# Side-chain swaps in a nanobody against an Aquimarina lipoyl-binding domain-containing protein

Target sequence: METQEEKIMKELIKMPSAMEEPMRIGDICHLRNSKVKKGDIIIIIESENYYMEIEAPINGLIQYNVEKNQLVMTGDLLCTIDKEQDIRI

Starting nanobody, numbered sequentially like the target: QVQLQESGGGLVQPGGSLRLSCAASGSEHEADGLGWYRQVPGKERELVATILDDGITIFADSARGRFTISRGNAKNTVYLQMNNLKPEDTAVYYCWSEDLTRPLTLTWGQGTQVTVSS

Predicted structure:
Amino acid sequence: METQEEKIMKELIKMPSAMEEPMRIGDICHLRNSKVKKGDIIIIIESENYYMEIEAPINGLIQYNVEKNQLVMTGDLLCTIDKEQDIRI
Amino acid sequence: QVQLQESGGGLVQPGGSLRLSCAASGSEHEADGLGWYRQVPGKERELVATILDDGITIFADSARGRFTISRGNAKNTVYLQMNNLKPEDTAVYYCWSEDLTRPLTLTWGQGTQVTVSS
Repeated sequence: METQEEKIMKELIKMPSAMEEPMRIGDICHLRNSKVKKGDIIIIIESENYYMEIEAPINGLIQYNVEKNQLVMTGDLLCTIDKEQDIRI
Repeated sequence: QVQLQESGGGLVQPGGSLRLSCAASGSEHEADGLGWYRQVPGKERELVATILDDGITIFADSARGRFTISRGNAKNTVYLQMNNLKPEDTAVYYCWSEDLTRPLTLTWGQGTQVTVSS
């Protein structure tokens, strides 16, 4: 009997509304499973005329659900951040 | 009603820097977007940069690597730091705000002139 849903807080970062769609993932700014800090730029998303920078809303371990050059639409899951203090190294 | 006032424009040489400020007054609403458009006479306004409350910033591709945008917490103020300015950055820069409680209601400042010339 294992359980793991104790107190892991998971933040979902979804593609925000954009004036041009689809947009393209331009940069995956950190390695998978790496630590990020609130305010770090974590994804750059591009279109023909403009680009977005998305910041981490919390500290934690980042997991990306998209790849560079992938097309995304509003609401697509981009990444998650797990706020877990007991991270095994 | 929200009133916006820009400042910080001026004449600079190519490669120079300017910092534009936009102060909102006359309202206690929180805008979901604050940002900057610019307009060359005879052309349509174009987006320069926008900062949103949820940690999202949007830039024109022509500003990549040269401009940054930030929000001051104390006075509903947004700043546009423009570095490595080029003659094609010459325009009137308008601050804008959207009031989410009144859809389709955009507020513009009077504009501040930026001129990049030797």

All structures and outcomes here were computed by a predictive model, and none was tested experimentally.

## Isoleucine 58 to threonine

With threonine at position 58 in CDR2, the nanobody came out far behind the starting design in the prediction. Its Ile58 had rested against target Met52, but the variant could not be placed reliably, leaving threonine's contacts unknown.

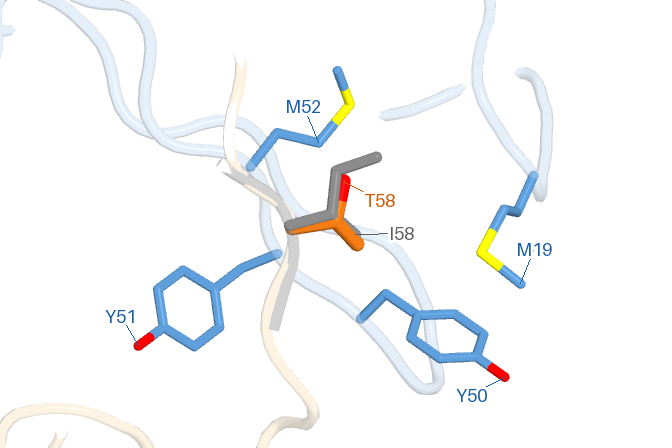
Isoleucine 58 to threonine near target Tyr50 and Met52, with the old side chain gray, the new one orange and target residues blue. Dashes in these pictures mark polar contacts in a single prediction; the discussion ignores those that don't recur across predictions.

## Isoleucine 56 to tryptophan

Tryptophan at CDR2 position 56 made the modelled interaction much weaker. Isoleucine had touched target Pro16 and Met52. Tryptophan kept Pro16, reached Ile13, Ile54 and Glu55, and hydrogen-bonded to Glu55's backbone. However, it left Met52, and binder Gly55 lost its backbone hydrogen bond to target Glu55, suggesting that the bulky ring displaced the loop.

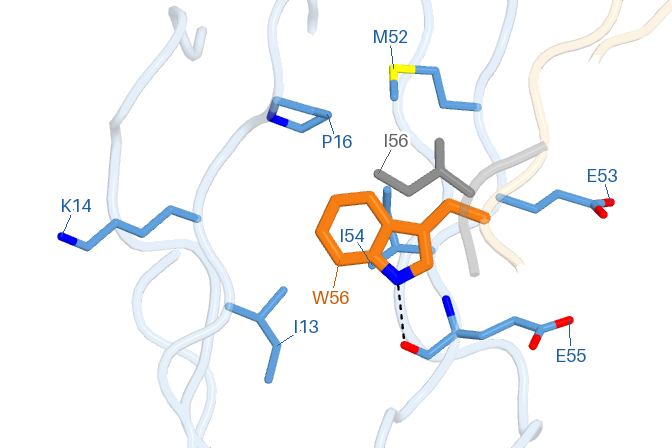
Isoleucine 56 to tryptophan among target Ile13, Pro16, Ile54 and Glu55.

## Isoleucine 56 to arginine

Arginine here was predicted to be strongly deleterious. No dependable pose emerged, though a charged side chain plausibly suited target Pro16 and Met52, both nonpolar, less than isoleucine had.

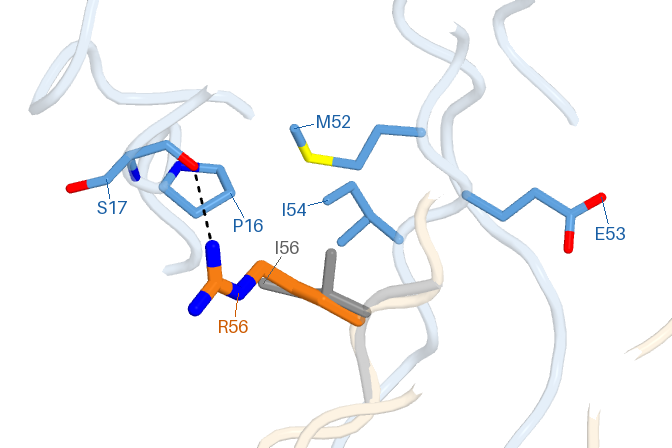
Isoleucine 56 to arginine beside target Pro16 and Met52.

## Glutamate 28 to leucine and isoleucine 56 to threonine

This pair was predicted to bind much more weakly. Binder Glu28, in CDR1, had made no lasting contact, whereas Ile56 had sat in the interface. The variant's placement was uncertain, and neither swap could be blamed alone.

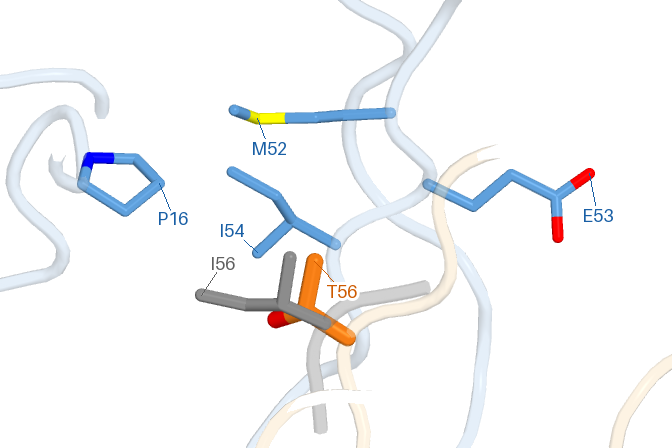
Isoleucine 56 to threonine, overlaid on the earlier pose near target Pro16 and Met52.

## Isoleucine 58 to histidine and phenylalanine 59 to valine

The prediction put these CDR2 swaps far behind. Binder Ile58 had contacted target Met52, while Phe59 had lain against target Tyr51 and Glu53 and paired backbones with Tyr51. Lost packing was a possible cause, but no trustworthy pose showed it.

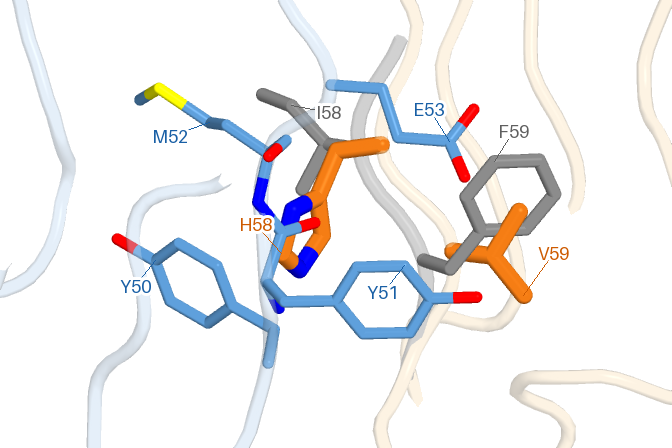
Isoleucine 58 to histidine and phenylalanine 59 to valine, overlaid on the earlier pose along target Tyr50 to Glu53.

## Isoleucine 58 to tyrosine

The modelled interaction got much weaker with tyrosine at 58. Its ring may have been too large for isoleucine's place beside target Met52, although the model settled on no clear arrangement.

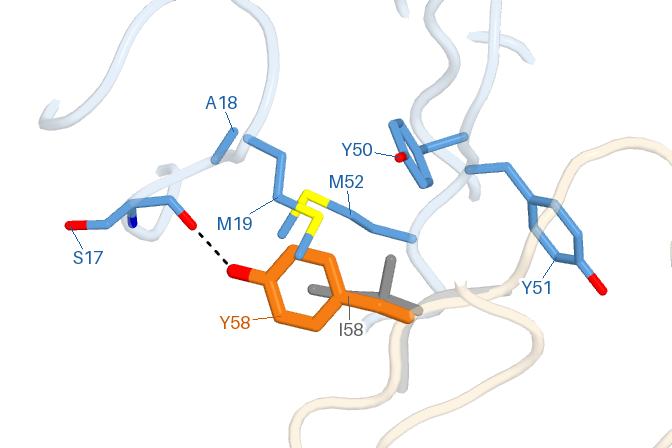
Isoleucine 58 to tyrosine near target Met19, Tyr50 and Met52.

## Glutamate 30 to glycine and glycine 55 to asparagine

This variant came out ahead in the prediction and became the current lead. Binder Asn55, in CDR2, kept glycine's backbone bond to target Glu55 and added packing against Glu55 and Pro57. That may have helped, since CDR1 position 30 had no stable contact before or after, but the swaps were not separated here.

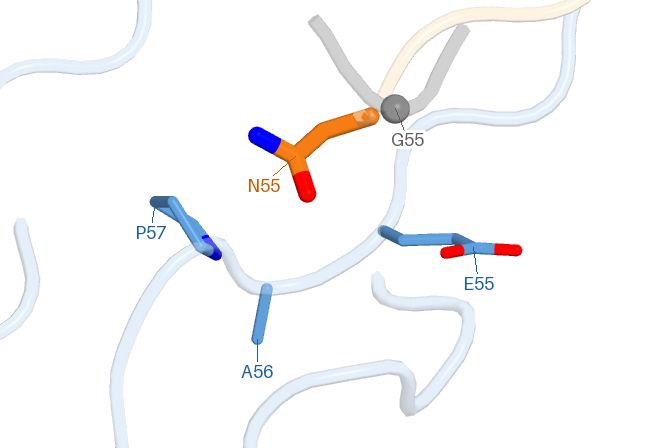
Glycine 55 to asparagine beside target Glu55 and Pro57.

## Isoleucine 56 to serine and phenylalanine 59 to serine

The two serines were predicted to be deleterious. Binder Ser56 kept target Ile54 and bonded to Glu55's backbone, but gave up Pro16 and Met52. Binder Ser59 retained phenylalanine's contacts with target Tyr51. Meanwhile, binder Asn55 lost its backbone pairing and its contact with target Pro57, suggesting a less securely seated loop.

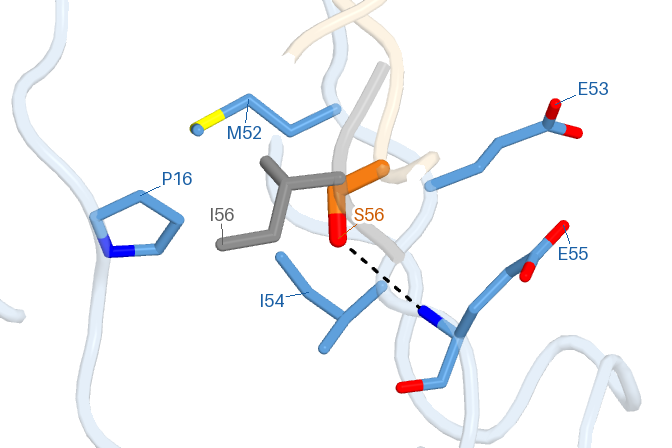
Isoleucine 56 to serine near target Pro16, Met52, Ile54 and Glu55.

## Glycine 33 to glutamate and isoleucine 56 to threonine

Together these swaps greatly weakened the modelled interaction. Neither residue at CDR1 position 33 steadily touched the target. Binder Thr56 kept target Ile54 but lost Pro16 and Met52, and binder Asn55 again lost its backbone pairing. A hydrogen bond gained between binder Thr57 and target Glu53 apparently did not compensate.

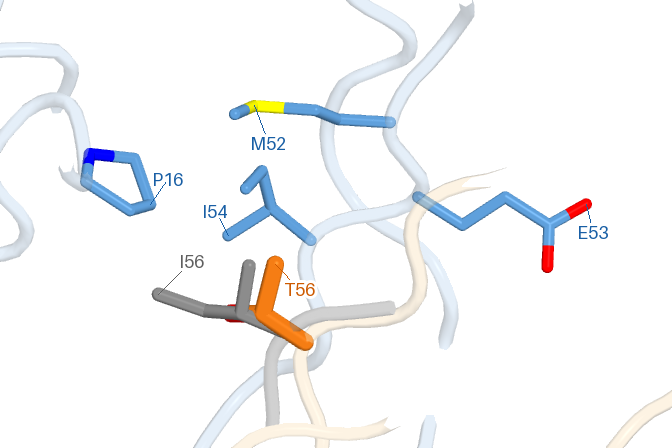
Isoleucine 56 to threonine among target Pro16, Met52 and Ile54.

## Threonine 57 to arginine

With arginine at CDR2 position 57, the nanobody was predicted to bind more tightly, and the swap joined the current lead. Arg57 preserved threonine's backbone bond to target Glu53 and added a salt bridge to Glu55. Pairing those opposite charges probably outweighed the packing lost elsewhere, on target Pro57 and Tyr50.

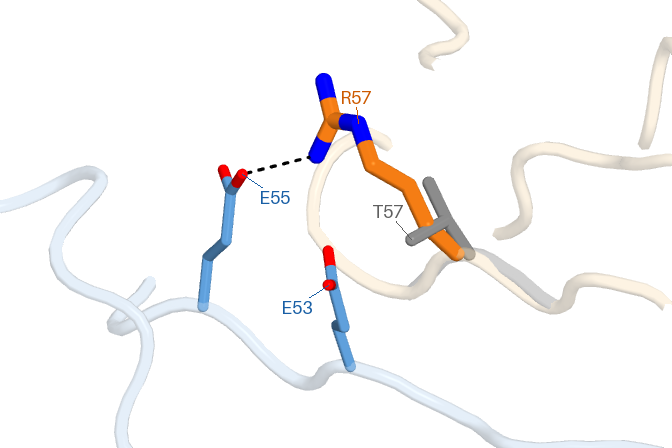
Threonine 57 to arginine with target Glu53 and Glu55.

## Isoleucine 56 to threonine and isoleucine 58 to threonine

The double threonine variant fell behind in the prediction. Binder Thr58 kept target Met52 and added Tyr50, but Thr56 only grazed target Pro16 and Met52. Binder Asn55 also traded its backbone pairing with target Glu55 for another hydrogen bond, perhaps a poorer anchor.

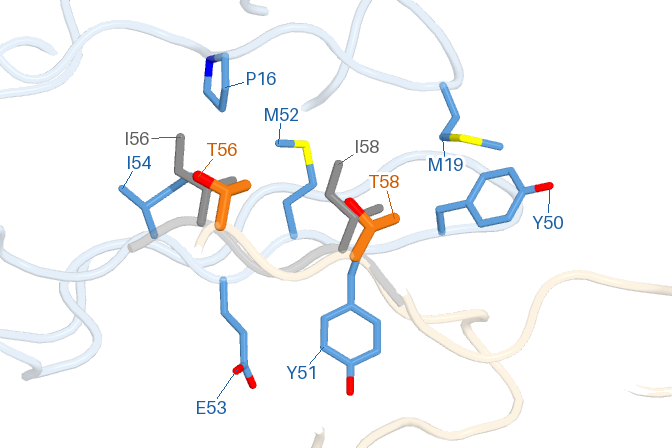
Isoleucines 56 and 58 to threonine around target Pro16, Tyr50 and Met52.

## Asparagine 55 to arginine and isoleucine 58 to asparagine

Much weaker binding was predicted for this pair. Binder Arg55 kept the backbone pairing with target Glu55 and reached Pro57, but lacked asparagine's additional hydrogen bond and packing on Glu55. Binder Asn58 still touched target Met52, now with a polar amide. Either swap could have been responsible.

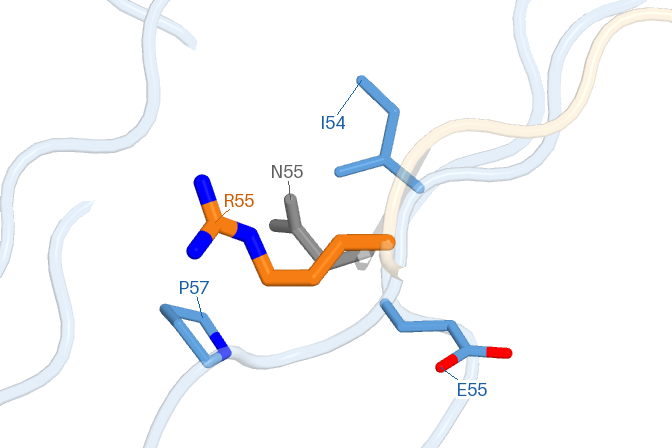
Asparagine 55 to arginine near target Glu55 and Pro57.

## Asparagine 55 to glycine and isoleucine 56 to threonine

This combination was predicted to be highly deleterious. Binder Gly55 lost asparagine's hydrogen bonds to target Glu55, while Thr56 held target Pro16 but not Met52. Shrinking both neighbours probably loosened this part of CDR2.

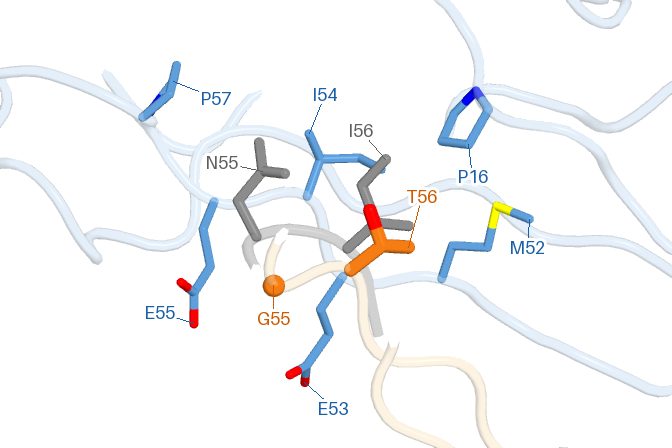
Asparagine 55 to glycine and isoleucine 56 to threonine by target Pro16, Met52 and Glu55.

## Isoleucine 58 to threonine and leucine 106 to threonine

The modelled interaction got stronger, and both swaps entered the current lead. Binder Thr58 merely brushed target Tyr50, Tyr51 and Met52, where isoleucine had pressed against Met52. CDR3 position 106 had no persistent contact in either form. The contacts did not explain the gain. Thr58 alone had fared far worse in the starting design, so its effect may have depended on the surrounding sequence.

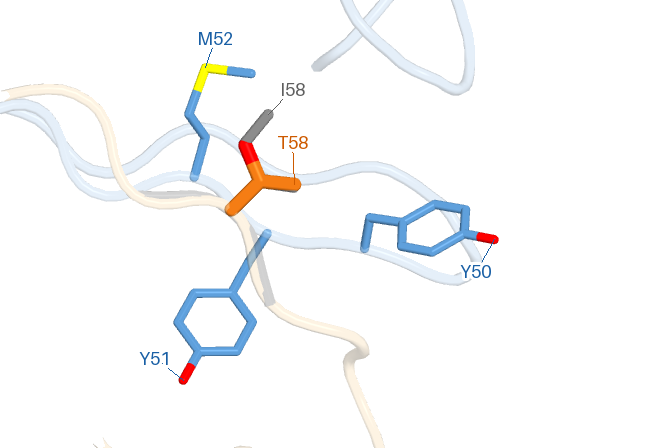
Isoleucine 58 to threonine beside target Tyr50, Tyr51 and Met52.

## Isoleucine 56 to tyrosine and arginine 57 to tyrosine

Two tyrosines left the variant far behind in the prediction. They replaced the side chains that had engaged target Pro16, Met52 and Glu55. Added bulk and lost charge were plausible causes, but no reliable pose was found.

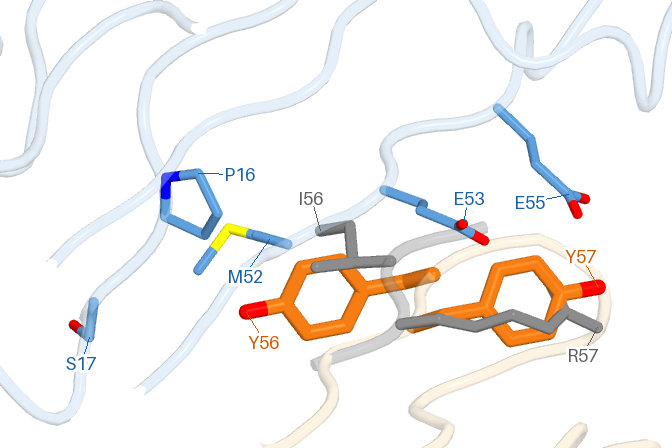
Isoleucine 56 and arginine 57 to tyrosine, overlaid on the earlier pose near target Pro16, Met52 and Glu55.

## Asparagine 55 to glycine and arginine 57 to lysine

This variant was predicted to bind far more weakly. Binder Lys57 reproduced arginine's backbone bond and salt bridge, whereas Gly55 lost asparagine's hydrogen bonds and scarcely reached target Glu55. That pointed toward glycine as the cause, although lysine was never tested alone.

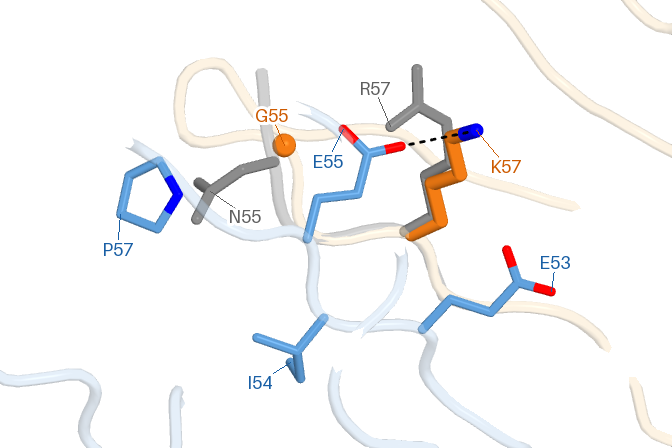
Asparagine 55 to glycine and arginine 57 to lysine near target Glu53 and Glu55.

## Isoleucine 56 to threonine

On its own, threonine at 56 was predicted to be deleterious. It only skimmed target Pro16 and Met52, and binder Asn55 exchanged its bonds to target Glu55's backbone for a different hydrogen bond. Isoleucine's larger nonpolar surface seemed to help position its neighbour too.

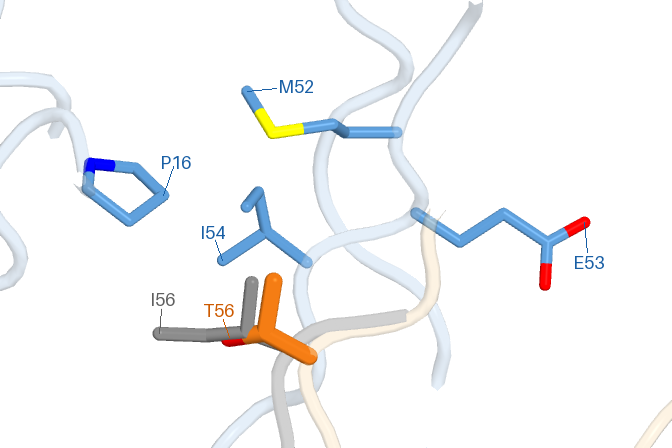
Isoleucine 56 to threonine next to target Pro16 and Met52.

## Asparagine 55 to lysine

Lysine at 55 weakened the modelled interaction. The backbone pairing with target Glu55 survived, but asparagine's extra hydrogen bond and packing disappeared, suggesting that a short amide fitted better than a long, charged chain.

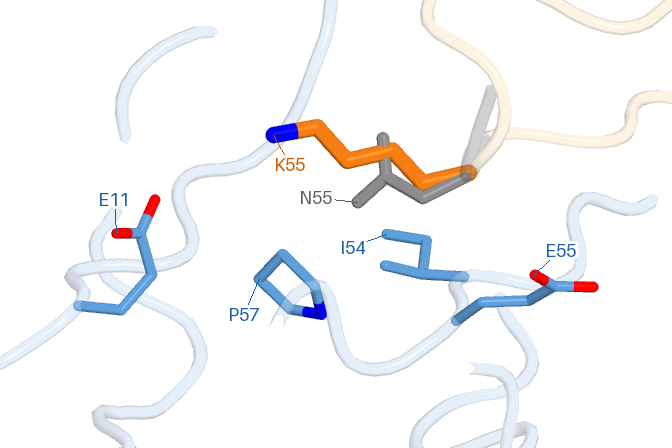
Asparagine 55 to lysine near target Glu11, Glu55 and Pro57.

## The final design and what this target wants

The best design came out far ahead of the start in the prediction. It carried glutamate 30 to glycine, glycine 55 to asparagine, threonine 57 to arginine, isoleucine 58 to threonine and leucine 106 to threonine.

Final sequence: QVQLQESGGGLVQPGGSLRLSCAASGSEHGADGLGWYRQVPGKERELVATILDDNIRTFADSARGRFTISRGNAKNTVYLQMNNLKPEDTAVYYCWSEDLTRPLTTTWGQGTQVTVSS

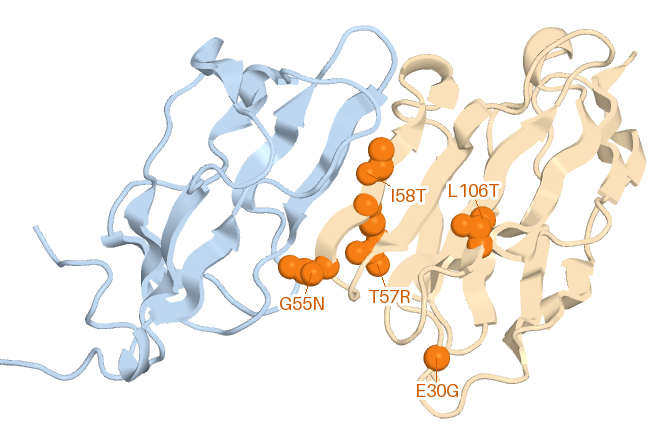
The final complex, with the target pale blue, the binder pale orange and side chains that differ from the start as orange spheres.

The predictions favored a CDR2 that paired backbones with a target strand, joining binder positions 55, 57 and 59 to target Glu55, Glu53 and Tyr51. The preferred side chains were a short amide at 55, nonpolar isoleucine at 56 against target Pro16 and Met52, and positively charged arginine at 57 facing target Glu55. Aromatic Phe59 stayed, though it was replaced only alongside other swaps.

Framework residues, never varied, completed the modelled interface: binder Leu47 met target Met19 and Tyr50, Asp61 paired backbones with target Asn49, and Arg64 formed a salt bridge with target Glu46.

The predictions disfavored smaller polar, aromatic or charged replacements at 56, long basic residues at 55, rings at 58, and changes that broke the backbone pairing with target Glu55, even when they added contacts elsewhere.